Client: The target is a repressor protein from an unclassified Psychromonas: MLSIQIFEPSMCCSSGICGADIDPLLLAFSADVKWLSTQNITLERFNLAQQALDFAQTSNVSSFLEKHGVEGLPVLLVNTEIVLKGRYPTRQELASWCALTCSSSEVISPVKSSCCGA

The starting minibinder is: SLPNEAFFREISRSLERPSEREFRRIFRRMIRRMKRELGKGSKRMLRIFRRGSKGTRAMRRELEREMKKGEFSDKELLYLIMFLRMIKRAQ

This is the structural model for those sequences.
Amino acid sequence: MLSIQIFEPSMCCSSGICGADIDPLLLAFSADVKWLSTQNITLERFNLAQQALDFAQTSNVSSFLEKHGVEGLPVLLVNTEIVLKGRYPTRQELASWCALTCSSSEVISPVKSSCCGA
Amino acid sequence: SLPNEAFFREISRSLERPSEREFRRIFRRMIRRMKRELGKGSKRMLRIFRRGSKGTRAMRRELEREMKKGEFSDKELLYLIMFLRMIKRAQ
């Protein structure tokens, strides 16, 4: 069974706190998460400010924080193993971990679970 | 002083089956580091410690309760998480 989880640093919660400094990579990642959902793949997102207990209760993540501090976030886990640290994944990386086919060059492949793009 | 990674690694190594005296020494070391890094921001954490002073189960309960309330900075949350790890290893 595929498990994919990302533990993210404290960011703007709901509207207004983030102000005008929206990170385009974060917007792209949020779109990729929605795209995975259309492929029946749920990427679980844990925000440090709102889900701190989940960080504490996930031993790989709390060990990661011990070694790298919060500055090492985000960290992405596939099947409980850390596969990415310190940045958000591309859509192609997500497709690879989800065993989806993805065309380079932005050609969208409308197969089940396709993760083409960014 | 030591970077966070080296400091926390040393603390974690010291928590492998500590005596009660060793645990108290390690706990105080962690508090001193927190005070240096958070400054006045450590006041909320110290109040949590006072409420949980009866023992490790009470301390765990108070830390978890406060984490659910939110309103912590990332640095404060790092220390909350590390104190919880320390307490769980002592149990």

Consultant: All structures and binding effects discussed here are inferred by computation, not observed in experiments.

Client: The first round swaps L2N in a binder loop. Does it retain, exceed or fall short of the starting design's binding?

Consultant: It is predicted to exceed it. L2 has no steady contact, whereas N2 hydrogen-bonds to the backbone of target E66 and rests against H68 and G69. The polar amide seems to add an anchor that leucine cannot, although binder R89 loses its salt bridge to E66. This becomes the reference, our best design so far.

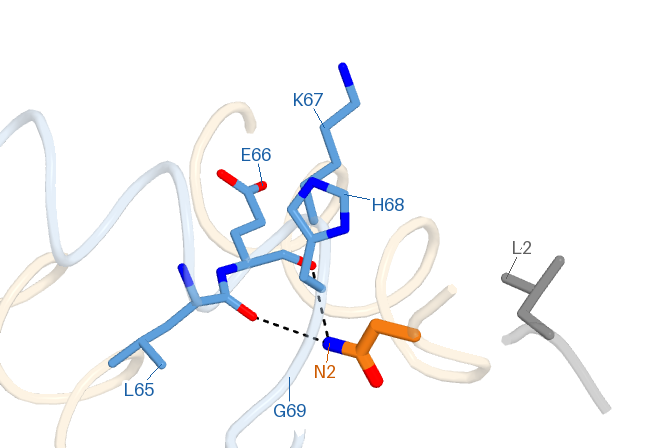
L2N near target L65 to G69, with the old binder overlaid on the new pose, the old side chain gray, the new one orange and target residues blue. Throughout, dashed lines are the polar contacts of just the one model drawn; the text follows the consensus of the predictions, so the two can differ.

Client: Does K43R, in helix 3, strengthen or weaken the complex?

Consultant: Neither, by prediction. Both side chains are positive and neither steadily touches the target, so the reference stays.

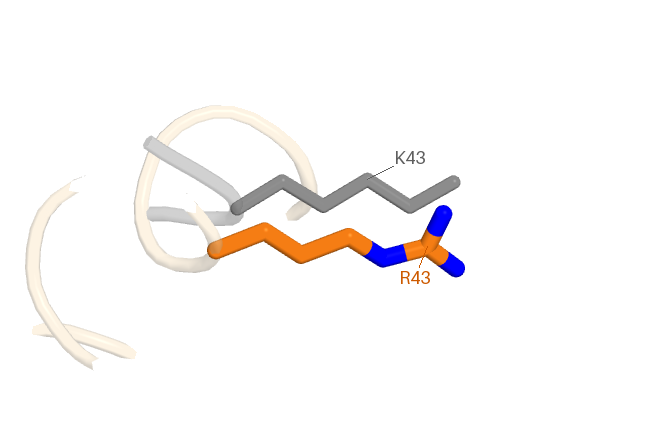
K43R, with no target residue near enough to draw.

Client: Would R85Y, in helix 5, outperform the reference?

Consultant: No, it is predicted to do far worse. R85 lies against target S62, hydrogen-bonds to its backbone and forms a salt bridge with E66. The variant has no reliable pose, so I can only infer that a rigid, uncharged ring suits this polar spot poorly. We keep R85.

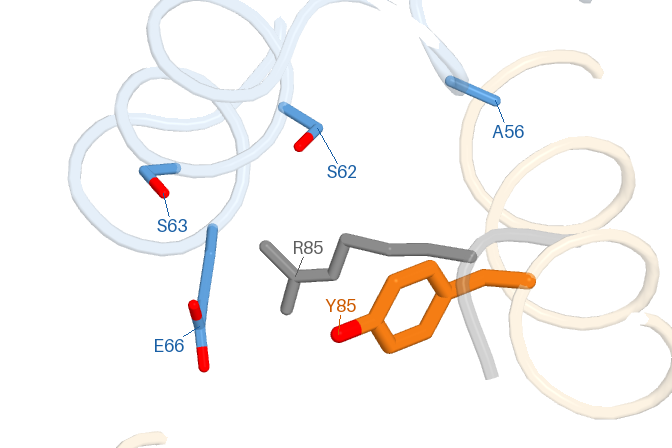
R85Y overlaid on the earlier pose, beside target A56, S62, S63 and E66.

Client: How does binding compare with loop swap E71P plus L77S and M82S in helix 5?

Consultant: It is predicted to exceed the reference's. L77 lies against target L48 and A49; the smaller S77 still touches L48 and hydrogen-bonds to its backbone. P71 grazes target A49 and Q50, where binder E71 had no steady contact, and neighboring F72 gains a backbone-to-backbone hydrogen bond with A49.

Meanwhile, S82 gives up methionine's contacts with target S62, L65 and E66, binder N2 leaves H68, and I81 leaves L65. The new hydrogen bonds may outweigh these losses, but no swap can be credited alone. All three enter the reference.

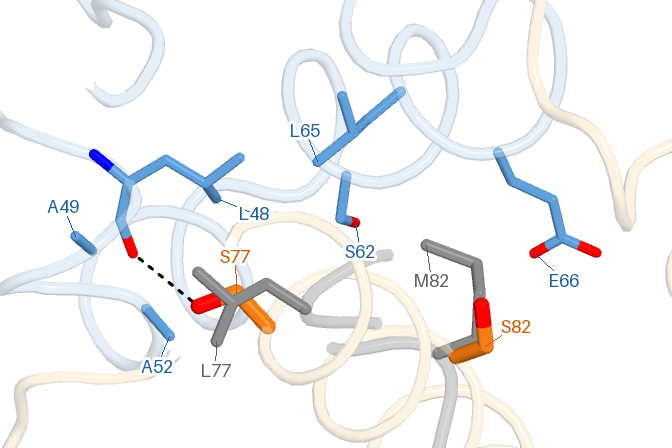
L77S and M82S with target L48, A49, A52, S62, L65 and E66.

Client: Do D74K, L78Y and R85A, all in helix 5, strengthen or weaken the complex?

Consultant: Neither, in the prediction. K74 trades aspartate's hydrogen bond to the target S10 backbone and its L48 contact for a salt bridge with target E71, still touching V70. Y78 meets V70 where leucine met L65. A85 loses arginine's bonds to S63 and E66, but binder R89 now pairs with E66 and I81 regains L65. Gains may offset losses, and the reference is unchanged.

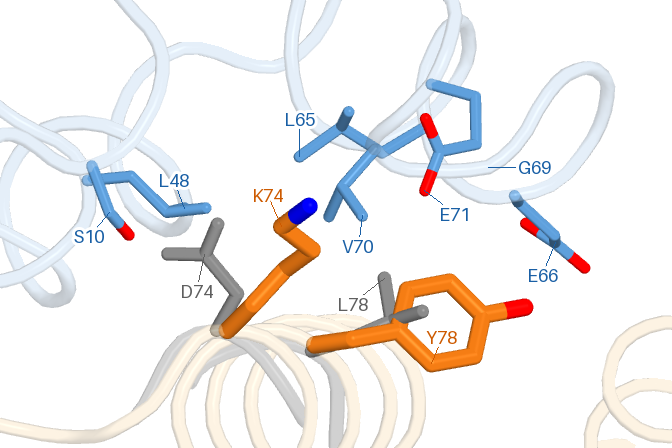
D74K and L78Y among target S10, L48, L65, E66 and G69 to E71.

Client: Does I81V, in helix 5, beat the reference?

Consultant: No, predicted performance is on par. Valine keeps isoleucine's contacts with target A52, F55, A56 and S62 and adds L65. This largely hydrophobic patch appears to accept either branched side chain. I81 stays.

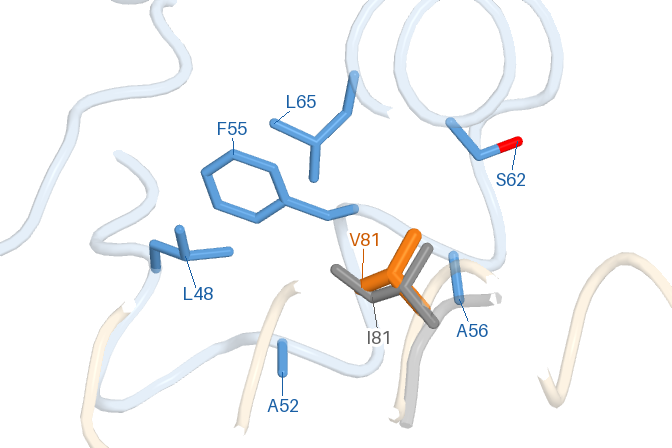
I81V facing target L48, A52, F55, A56, S62 and L65.

Client: Where does binding stand with R9H in helix 1 and F72V in the loop?

Consultant: It is predicted to fall short of the reference. R9 only brushes target E66, and H9 has no steady contact. V72 keeps the backbone bond to target A49, so the contacts explain little. Neither swap is kept.

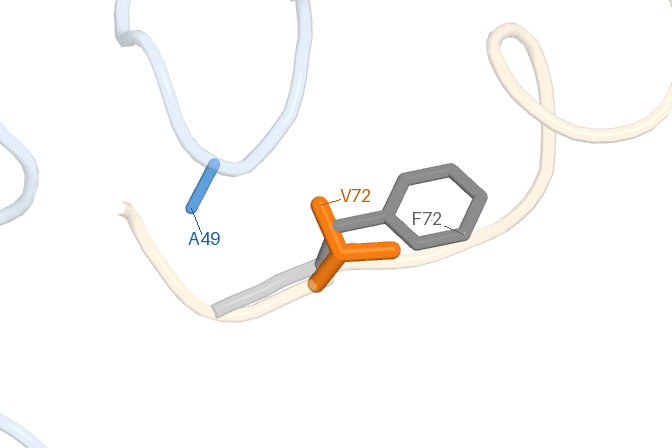
F72V beside target A49.

Client: Does R9K alone make the complex stronger or weaker?

Consultant: It is expected to do neither. Lysine keeps the positive charge and the glancing contact with target E66, while binder E5 gains a contact there. The reference stands.

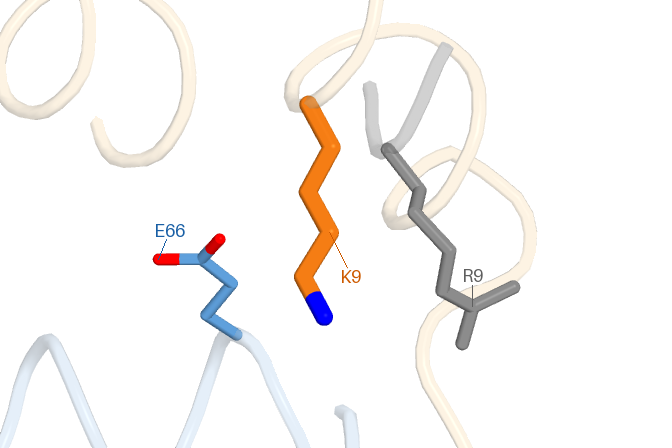
R9K near target E66, with the old binder overlaid on the new pose.

Client: Does F8N in helix 1, with loop swaps G70T and F72T, outperform the reference?

Consultant: No, predicted binding is far worse. N8 touches target E66 more fully than F8 does, T70 loses glycine's faint contact with A49 and Q50, and T72 keeps the A49 backbone bond. Binder N2 even gains a hydrogen bond to the target L65 backbone. Contacts don't explain the drop; perhaps the phenylalanines or the flexible glycine support the binder's shape. These swaps are dropped.

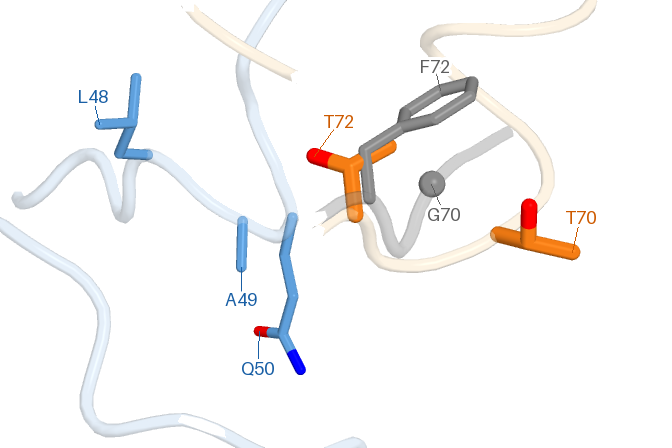
F72T and G70T near target L48, A49 and Q50.

Client: On the current reference, does R85Y retain, exceed or fall short of its binding?

Consultant: It falls far short in the prediction. Tyrosine merely grazes target E66, losing arginine's salt bridge, its S63 hydrogen bond and its S62 contact. Binder I81 also loses target A52 and F55. Since alanine was tolerated alongside other swaps, the ring's bulk may matter beyond the lost charge. R85 remains.

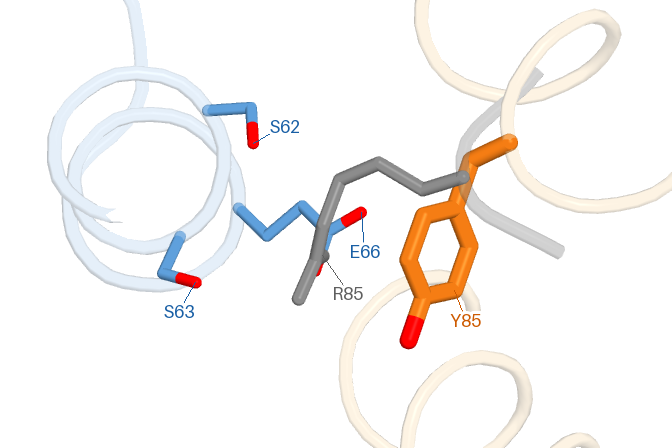
R85Y beside target S62, S63 and E66.

Client: Do S1W at the N-terminus, with D74T and K88V in helix 5, strengthen or weaken the complex?

Consultant: They are predicted to weaken it greatly. W1 loses serine's backbone hydrogen bond to target E71. T74 keeps V70 but loses the S10 bond and L48 contact, and V88, like lysine, hardly reaches the target. Binder E64 and M67 leave target L53, which L84 now meets. That rearrangement may be costly, but I can't assign it to one swap. None is kept.

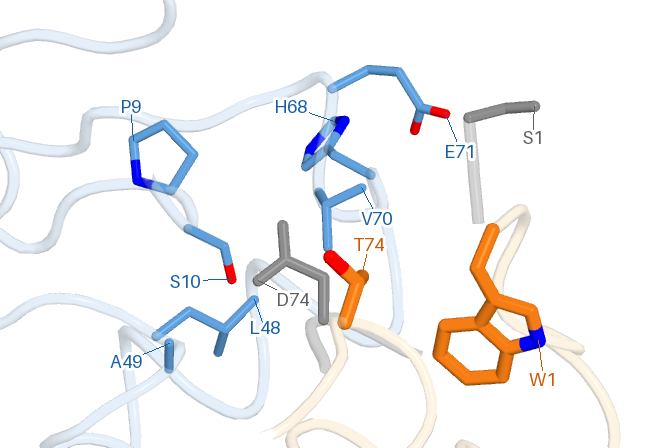
D74T and S1W with target P9, S10, L48, A49, H68, V70 and E71.

Client: Is K68F, in helix 4, an improvement on the reference?

Consultant: No, it is predicted to bind far worse. K68 lies against target L53, presumably through its flexible carbon chain. Phenylalanine might seem a natural partner for leucine, but the variant has no dependable pose, so the cause is uncertain. K68 stays.

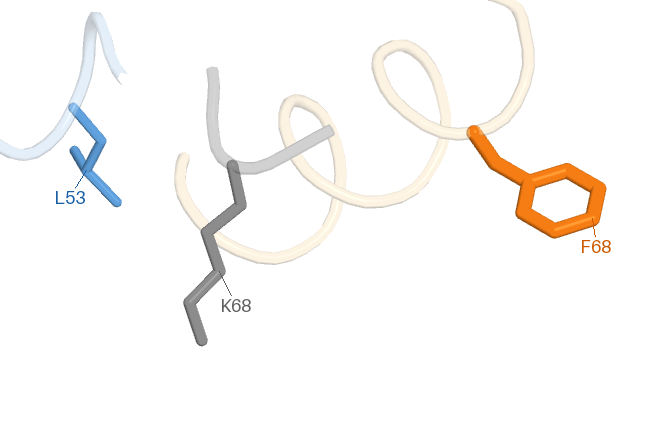
K68F overlaid on the earlier pose, beside target L53.

Client: How does binding fare with M67Y, in helix 4, plus I81V?

Consultant: It is predicted to fall far short of the reference. M67 rests on target A52 and L53; Y67 instead touches A49 and Q50 and hydrogen-bonds to the Q50 and A52 backbones. The pose shifts, binder E64 and K68 lose L53, and V81 loses F55 and S62. Because I81V alone was neutral, tyrosine is the likelier cause, its new bonds apparently not repaying the displacement. Both are dropped.

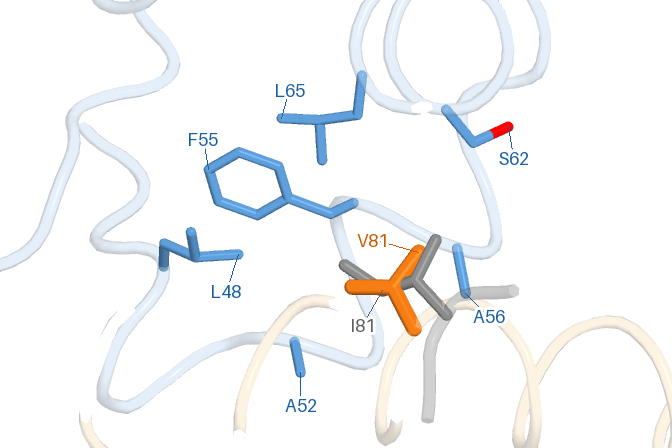
I81V with target L48, A52, F55, A56, S62 and L65.

Client: Do M67A, P71A and F72Q tighten or loosen the complex?

Consultant: They loosen it greatly, by prediction. A67 keeps target L53 but loses A52. The backbone bond to target A49 passes from binder position 72 to A71, leaving Q72 without steady contact. Lost hydrophobic bulk and an altered loop could both contribute. We keep the reference.

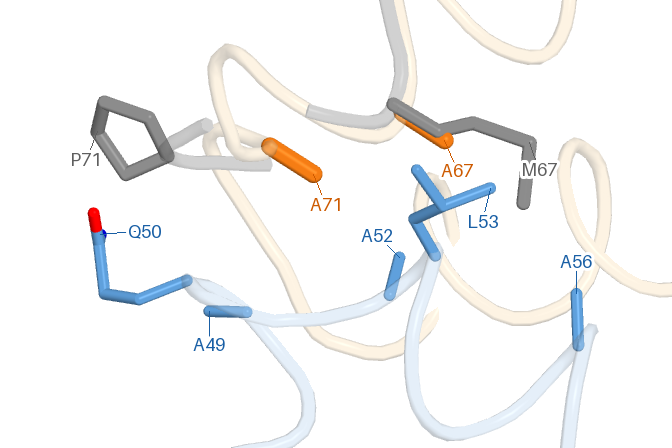
M67A and P71A near target A49, Q50, A52, L53 and A56.

Client: Does S1N with D74E outperform the reference?

Consultant: No, they are predicted to be level. Binder position 1 moves its backbone bond from target E71 to H68. E74 preserves aspartate's contacts with L48, V70 and the S10 backbone, and adds a hydrogen bond to the S10 side chain. The longer acid seems to fit without clear benefit, so neither swap is adopted.

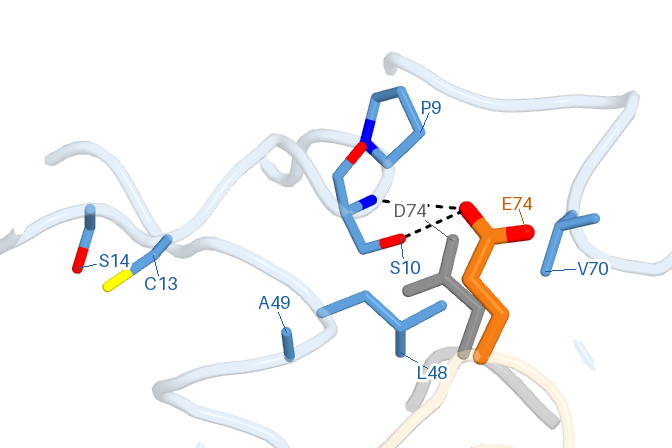
D74E among target P9, S10, C13, S14, L48, A49 and V70.

Client: Do L78Y and S82M retain, exceed or fall short of the reference's binding?

Consultant: They are predicted to exceed it. Y78 moves from leucine's partner, target L65, to V70, while the restored M82 reaches L65 and E66, where serine had no steady contact. Binder I81 regains L65, and N2 regains H68 and hydrogen-bonds to the L65 backbone. The pair plausibly covers this hydrophobic surface better, though neither swap is isolated. Both are kept.

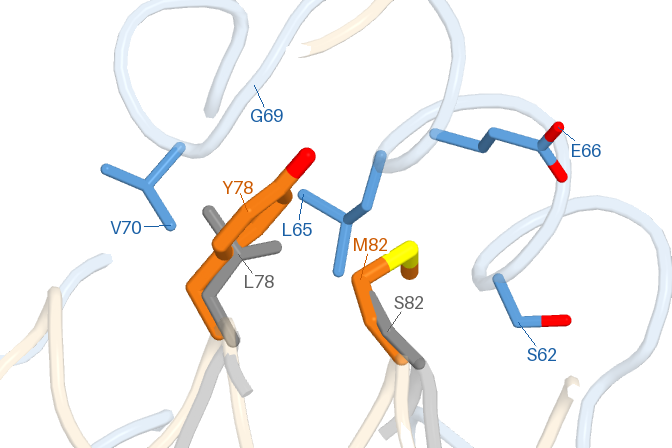
L78Y and S82M with target S62, L65, E66, G69 and V70.

Client: Which design is best overall?

Consultant: That one, carrying L2N, E71P, L77S and L78Y. It is predicted to bind far better than the start, with a confidently modelled interface. Its sequence is: SNPNEAFFREISRSLERPSEREFRRIFRRMIRRMKRELGKGSKRMLRIFRRGSKGTRAMRRELEREMKKGPFSDKESYYLIMFLRMIKRAQ

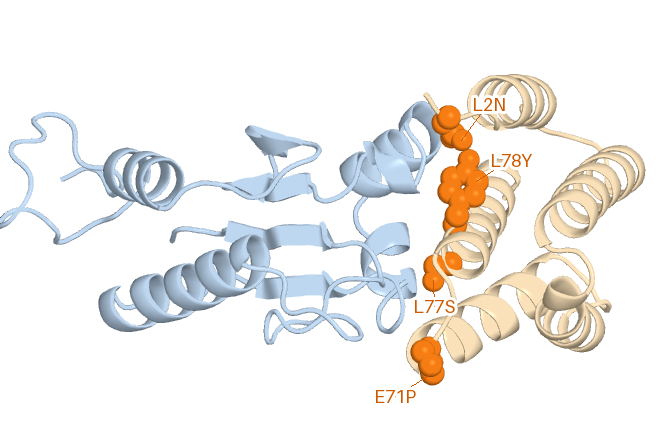
The final complex, with the target pale blue, the binder pale orange and side chains that differ from the start as orange spheres.

Client: What does this target want from a binder?

Consultant: The predictions favor hydrophobic side chains along helix 5: isoleucine or valine at 81 against target A52, F55, A56 and L65, with Y78 and M82 together covering V70 and L65. Polar anchors surround them: binder N2 on the target L65 and E66 backbones, S77 on the L48 backbone, an acid at 74 by S10, and R85 by S62, S63 and E66. In helix 4, they favor flexible M67 and K68 against target L53.

They disfavor aromatic rings at binder 68 and 85, and probably 67. Replacing binder F72 also looks risky, although that evidence comes only from combined swaps.